User: The target is dual specificity protein phosphatase 15.

Target sequence: NSGFQLAEFAAQNSQVLLIRHHSNPTPLRKHQLRLLFQVLSRIRTVNKILPGLFLGNFIDAKDFDQLSRHNITHIVSIHESAQPYIPGIIYLRIALPDTPEANIKKHFKKCIHFIHSCRLHGGNCLVHCLAGISRSTTIVLAYVMAVTQMNWHDALEAVKAARPVANPNPGFRQQLEEYGGSRSVKKIHRRLERKYGASPFSDEEDIRTLLPPGKRHLVPRREGAPQTLVPKERGAKHTDPFLLRMKQTFSCLPGCLK

Starting binder: SKEEVKQKILNEVAIILTFAEQDDDIGMSLDQKLKFLEKREKKLKELEKELDKIDDEEKEDYKGLIKYAMNIVSDLKKKFEKLKQ

A model of the two together, with the target as the first chain:
């Protein structure tokens, strides 16, 4: 598996590697190649954070096989530039650089509503930026905090268990701290419940299962919640028309483009 | 900790490699690409100073990876500076 994914990535980056080796080749030691392979394999992986919520990078957002494999229906793209729309996918685009000074917090509310609405309608949302390390992680953390009441540090531990490269820049960490320490996160939570009703998801339990057993206490218990919550899902006997349209679109695209 | 430094290095290299694959992508000006690469170069130099936190046996591997990434950044900067002229 890792060898196949690495070969595809190496082929896509061969022009950069050839330019370096052609001009000024530098042999890498065996252990250095292993580290490079670890890097390459990590940037080609879409990671599930919650049912219906995925975290990845810019390449994942253009990779038909990854999008189809995870039945992605919605994409939140946090990138400085526009990207082409893939037919059948619903997009939320945020133009934002990955700098500590960039105001990512002002985008939390609309991103959180987009993600939550997607999940409620049975969709799967990929949240991505360039490398899937800082901007997209920050948005996912803001959502996790809104639906689980975790602070950003504990939420990051859970997200890192699923995607080890997740690492918001220091300015975004400060903005997550401000968001979690203010009424903003609770206001967004109440707004979600008011607009969409009580959540049918078991997000606290689902996040807890990402963590190793010794860290599962990091997820707070929801005060006053009934022990027997039944998650609301779309009926088991109907197919989401959007998902059907996505399958038809992607099935055609790979054959047509070859 | 030494594990934090290792993770920072791998993340920085991942950023550089992802950018290198997309360097022809539409939406960044040559000036924006050069500024991005200058930030990567600064980060790599900072991480190079933190190498002493890594055990001597592993240190050379991470130093080599930083040097590899720095060469990619240097090559891309030369490419974009030439295109800007």
């Amino acid at each position: 598996n890792s060898g196949f994914q690495l070969a595809e990535f190496a082929a896509q980056n061969s022009q950069v590697l050839l330019i370096r080796h052609h001009s000024n080749p530098t042999p890498l030691r065996k252990h250095q190649l292993r580290l490079l392979f670890q890097v390459l394999s990590r940037i080609r992986t879409v990671n599930k954070i919650l049912p219906g919520l995925f975290l990845g990078n810019f390449i994942d957002a253009k990779d038909f096989d990854q999008l189809s494999r995870h039945n992605i229906t919605h994409i939140v793209s946090i990138h400085e530039s526009a990207q082409p729309y893939i037919p059948g996918i619903i997009y939320l685009r945020i133009a934002l650089p990955d700098t500590p000074e960039a105001n990512i917090k002002k985008h939390f509310k609309k991103c959180i509503h987009f993600i939550h609405s997607c999940r409620l309608h049975g969709g799967n949302c990929l949240v991505h930026c360039l490398a899937g390390i800082s901007r997209s992680t920050t948005i996912v953390l803001a959502y996790v905090m809104a639906v689980t009441q975790m602070n950003w540090h504990d939420a990051l531990e859970a997200v890192k268990a699923a995607r080890p490269v997740a690492n918001p820049n220091p300015g975004f960490r400060q903005q997550l701290e401000e968001y979690g320490g203010s009424r903003s996160v609770k206001k967004i939570h109440r707004r979600l419940e008011r607009k969409y009703g009580a959540s049918p998801f078991s997000d606290e339990e689902d996040i807890r299962t990402l963590l190793p057993p010794g860290k599962r206490h990091l997820v707070p218990r929801r005060e006053g919640a009934p022990q027997t919550l039944v998650p609301k899902e779309r009926g088991a006997k109907h197919t989401d028309p959007f998902l059907l349209r996505m399958k038809q679109t992607f099935s055609c695209l790979p054959g047509c483009l070859k | 900790s030494k594990e934090e430094v290792k993770q920072k290095i791998l993340n920085e290299v991942a950023i550089i490699l992802t950018f290198a694959e997309q360097d022809d992508d539409i939406g960044m000006s040559l000036d924006q690409k050069l500024k991005f690469l200058e930030k990567r170069e600064k980060k790599l130099k900072e991480l190079e100073k933190e190498l002493d936190k890594i055990d001597d046996e592993e240190k050379e591997d991470y130093k080599g990876l930083i040097k590899y990434a720095m060469n990619i950044v240097s090559d891309l900067k030369k490419k974009f500076e030439k295109l800007k002229q």

Model: All structures and binding effects discussed here are computed, not measured.

User: What does Leu17Tyr + Ile26Leu do to the binder?

Model: The modelled interface improves greatly. The starting design has no reliable predicted placement, whereas now Tyr17, in the binder's first helix, rests against target Leu17, Ile19 and Leu40, and loop residue Leu26 meets target Phe58. Covering these hydrophobic patches probably anchors the binder, though neither edit can be credited alone. This becomes the best design so far.

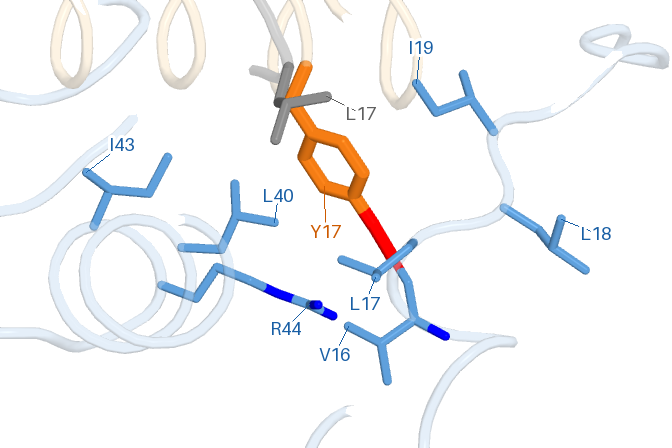
Leu17Tyr near target Leu17, Ile19 and Leu40, with the old side chain gray, the new one orange and target residues blue. Only one of the repeated predictions is pictured each time, with dashes for its possible hydrogen bonds; the discussion ignores those that don't recur across predictions.

User: What about Ala14Arg?

Model: It is predicted to be severely damaging. Ala14, in the first helix, touches target Ile43, and with arginine the binder has no dependable placement. This design may rely on that small nonpolar contact.

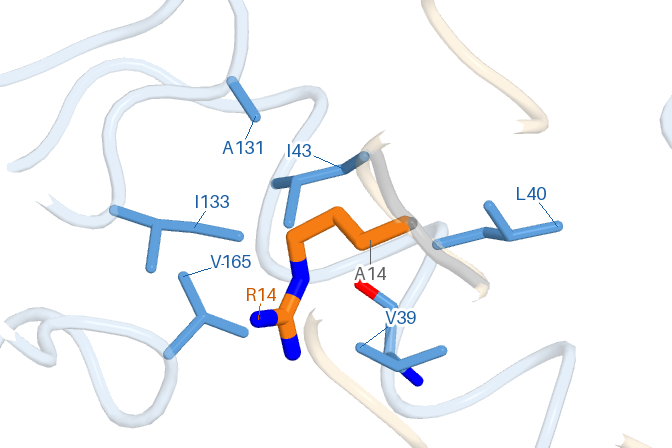
Ala14Arg laid onto the earlier design's pose, near target Val39, Ile43 and Val165.

User: And Ala14Ser?

Model: The modelled interface deteriorates sharply, again leaving the binding position uncertain. Serine is small, so bulk cannot explain both results. Losing alanine's nonpolar contact with target Ile43 is a plausible common cause, and Ala14 stays.

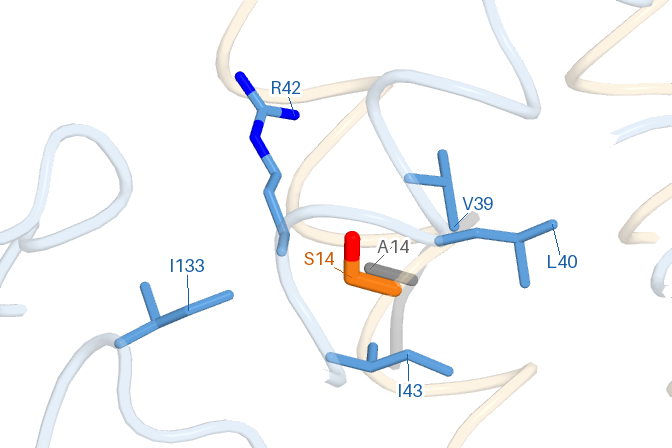
Ala14Ser near target Val39, Leu40 and Ile43.

User: How does Glu60Thr + Asp61Phe fare?

Model: This variant is predicted to be very damaging. In the binder's third helix, Glu60 only grazes target Gln32, but Asp61 forms a salt bridge with target Arg29, lies against His31 and Gln32, and hydrogen-bonds to Gln32 through its backbone. The variant has no trustworthy placement. Losing the salt bridge is a likely cause, although the edits are not separated.

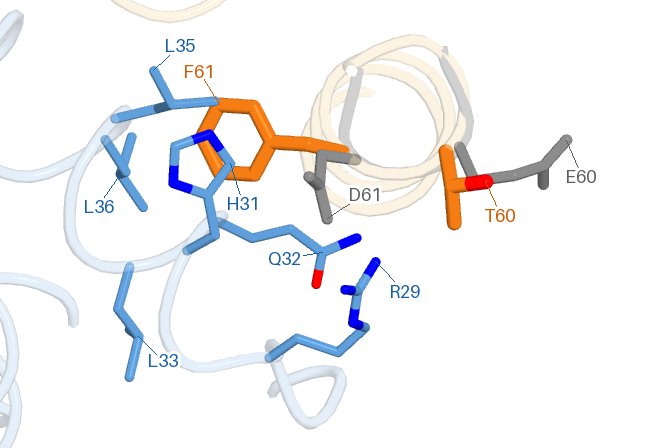
Glu60Thr + Asp61Phe laid onto the earlier design's pose, near target Arg29, His31 and Gln32.

User: What happens with Asn11Gln?

Model: The modelled interface deteriorates. Asn11, in the first helix, sits against target Ile133, while the longer glutamine instead hydrogen-bonds to target Asn167 and the backbone of Val165. Binder Gly27 also loses its backbone hydrogen bond to target Ser81. The new bonds may come at a cost to the fit elsewhere, so Asn11 stays.

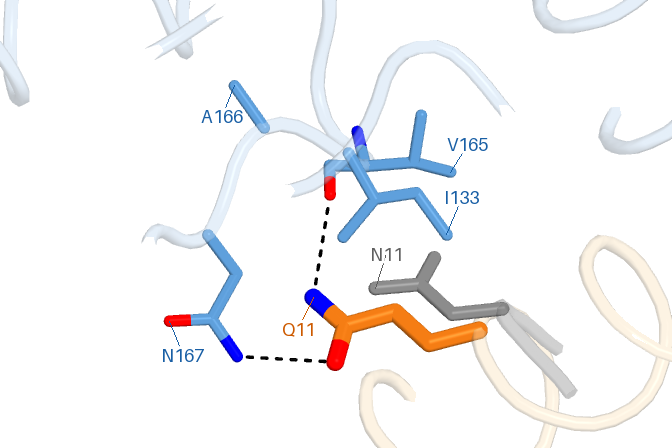
Asn11Gln near target Ile133, Val165 and Asn167.

User: What comes of Thr18Ile + Gln22Met?

Model: This first-helix pair is predicted to be highly advantageous. Thr18 touches only target Leu130, whereas Ile18 also reaches Ile43, Asn57, Ile59 and Ala131. Met22 gives up glutamine's hydrogen bond to target Lys62 but lies along Phe58, Ile59 and Lys62. Binder Tyr17 gains target Ile43, and binder Leu26 gains a backbone hydrogen bond to target His79.

Nonpolar side chains seem to suit this largely hydrophobic surface, even though binder Asp25 loses its salt bridge to Lys62. Both edits enter the best design so far.

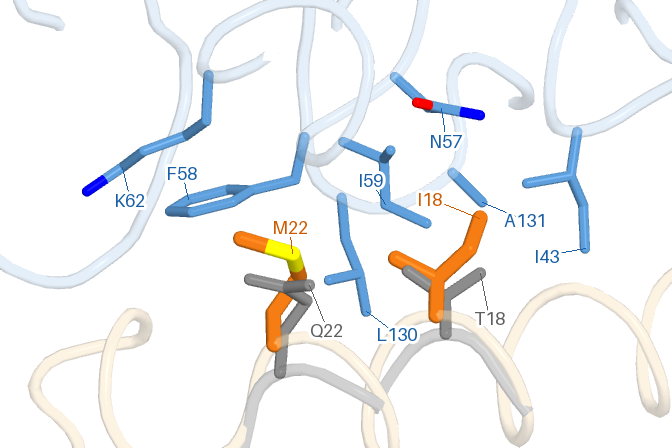
Thr18Ile + Gln22Met near target Ile43, Phe58, Ile59, Lys62 and Leu130.

User: What about Leu26Asn + Glu58His?

Model: The pair is predicted to be damaging. Binder Leu26 covers target Phe58 and Leu130, while asparagine leaves both and shifts its backbone hydrogen bond from target His79 to Ser81. In the third helix, His58 trades glutamate's salt bridge with target Arg34 for a hydrogen bond and packing with His31. Either the lost hydrophobic cover or the lost charge pair could be responsible.

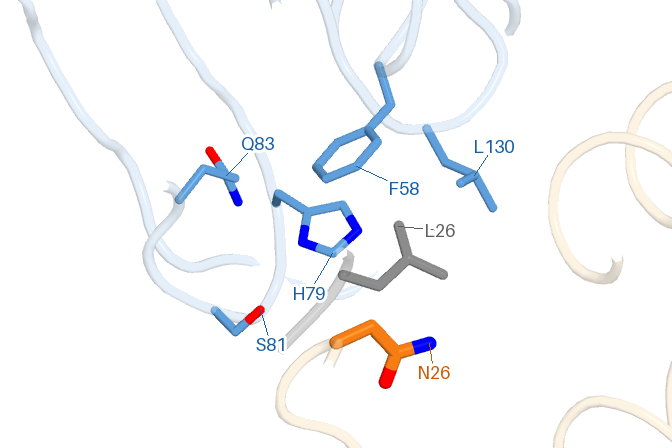
Leu26Asn near target Phe58, His79, Ser81 and Leu130.

User: And Ala20Val + Met22Ala?

Model: These edits are predicted to be tolerated, with no real change. In the first helix, Val20 loses alanine's contacts with target His21, and Ala22 keeps only target Phe58. New contacts, including binder Asp25 against target Lys62, may compensate. Methionine's reach looks dispensable here, but the best design so far stays as it is.

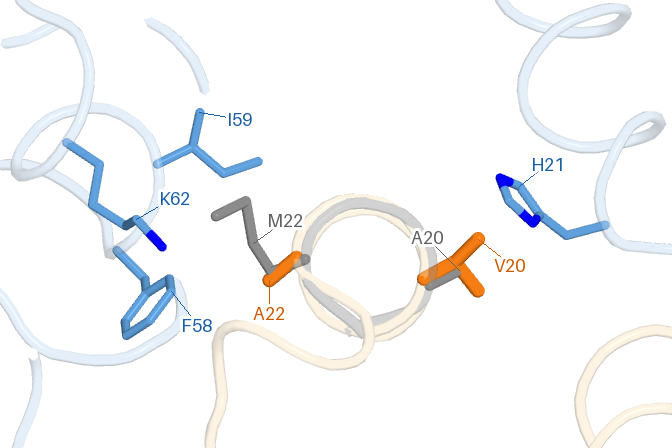
Ala20Val + Met22Ala near target His21, Phe58, Ile59 and Lys62.

User: How about Glu58Phe + Tyr68Phe?

Model: The modelled interface deteriorates. Binder Phe58 leans on target His31 in place of the salt bridge to Arg34. Also in the third helix, Phe68 keeps tyrosine's contacts with target Leu18, Leu28 and Leu36 but loses Leu17. Both variants that replace Glu58 fare worse, which hints that its charge helps, though neither isolates it.

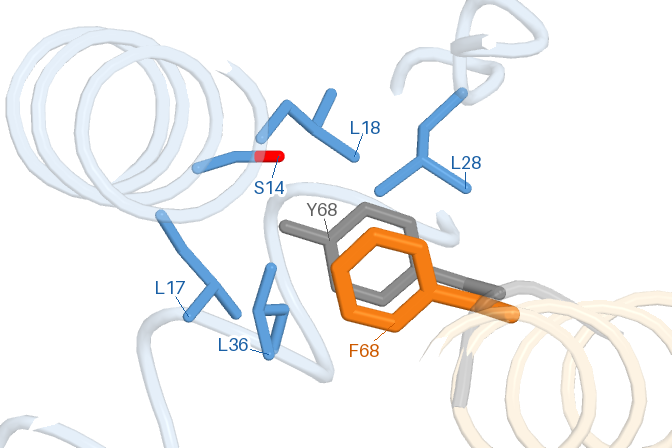
Tyr68Phe near target Leu17, Leu18, Leu28 and Leu36.

User: What does Leu26Phe + Tyr68Arg do?

Model: It is predicted to be strongly damaging. Binder Phe26 keeps target Phe58 but loses Leu130 and the backbone bond to His79, bonding to Ser81 instead. Binder Arg68 hydrogen-bonds to the backbone of target Thr26 and retains only Leu28 from the leucine cluster. A charge probably suits that greasy patch poorly, though the larger loop residue may share the blame.

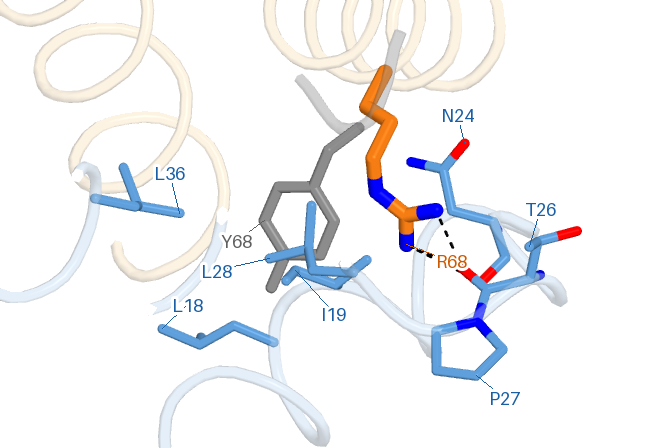
Tyr68Arg near target Leu18, Thr26, Leu28 and Leu36.

User: What does Ala14Arg do on the present design?

Model: Here the modelled interface improves. Arg14 leaves target Ile43 and lies against Val39 and Val165, presumably using its hydrocarbon stem, while binder Met28 gains target His79. Binder Tyr17 and Ile18 now both cover Ile43, which may free position 14 from that role and explain the reversal. Arg14 joins the best design so far.

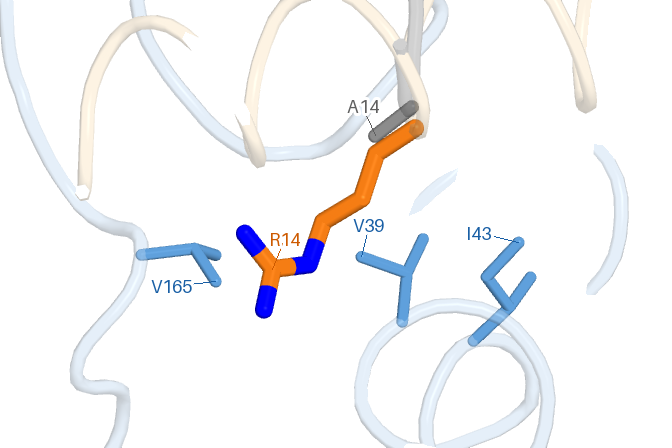
Ala14Arg near target Val39, Ile43 and Val165.

User: And Met28Tyr + Tyr68Asn?

Model: The modelled interface is about as good as before. In the binder's loop, Tyr28 keeps methionine's contact with target His79 and adds packing and a hydrogen bond with Glu80. Binder Asn68 keeps target Leu28 but loses Leu36. A gain may offset a loss, or the ring at 68 may matter little in this design. Neither edit is carried forward.

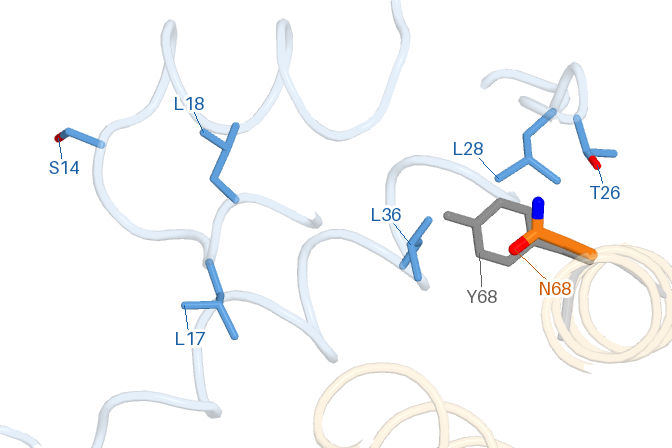
Tyr68Asn near target Thr26, Leu28 and Leu36.

User: What about Leu10Phe + Asn71Gln?

Model: Together they are predicted to be damaging. In the first helix, Phe10 adds target Gln38 to leucine's contact with Val39. In the third, Gln71 meets target His22, whereas asparagine only brushes Thr26. However, binder Asp61 loses its salt bridge to target Arg29, and binder Arg14 comes close to the like-charged target Arg163. The larger side chains may nudge the binder into a poorer electrostatic fit.

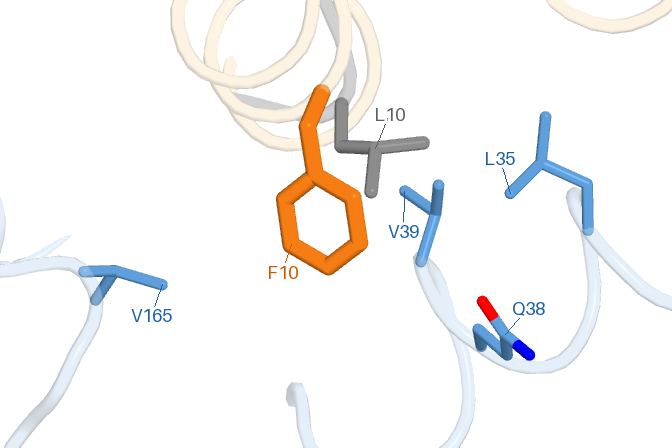
Leu10Phe near target Leu35, Gln38 and Val39.

User: And Tyr17Phe + Glu21Ala?

Model: This variant is predicted to be tolerated, without a clear gain. Binder Phe17 keeps target Leu40 and Ile43, swapping Leu17 for Leu36 and Val39. Nearby in the first helix, Ala21 loses glutamate's salt bridge to target Arg44 and scarcely reaches Ile59. Neither the hydroxyl nor that bridge appears essential, and the edits are not kept.

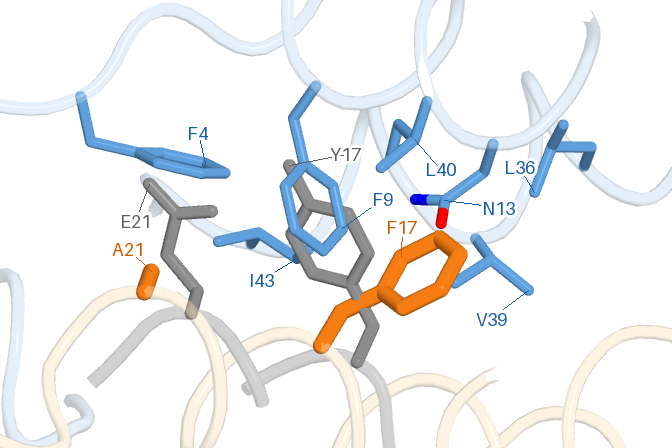
Tyr17Phe + Glu21Ala near target Leu36, Val39, Leu40 and Ile43.

User: Which design is best overall?

Model: It carries Ala14Arg + Leu17Tyr + Thr18Ile + Gln22Met + Ile26Leu. Its modelled interface is far better than the starting design's and is predicted with confidence.

Final binder: SKEEVKQKILNEVRIIYIFAEMDDDLGMSLDQKLKFLEKREKKLKELEKELDKIDDEEKEDYKGLIKYAMNIVSDLKKKFEKLKQ

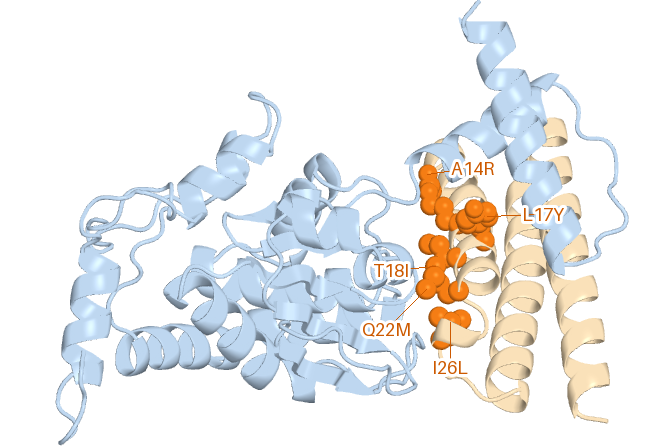
The final complex, with the target pale blue, the binder pale orange and side chains that differ from the start as orange spheres.

User: What does this target want from a binder?

Model: The predictions favor a hydrophobic face on the first helix: an aromatic ring at 17 against target Leu40 and Ile43, and isoleucine at 18 among target Ile43, Ile59 and Leu130. Position 22 accepts methionine or alanine beside target Phe58, which leucine at loop position 26 also covers. At 14, they favor arginine once Ile18 and Met22 are present, and alanine before that.

In the third helix, they favor keeping Asp61 opposite target Arg29 and Glu58 near target His31 and Arg34, with an uncharged residue such as tyrosine at 68 by the target's leucines. They disfavor glutamine at 11 and, judging from paired edits only, asparagine or phenylalanine at 26, arginine at 68 and larger side chains at 10 and 71. Extra hydrogen bonds appear to offer little when they disturb existing packing or salt bridges.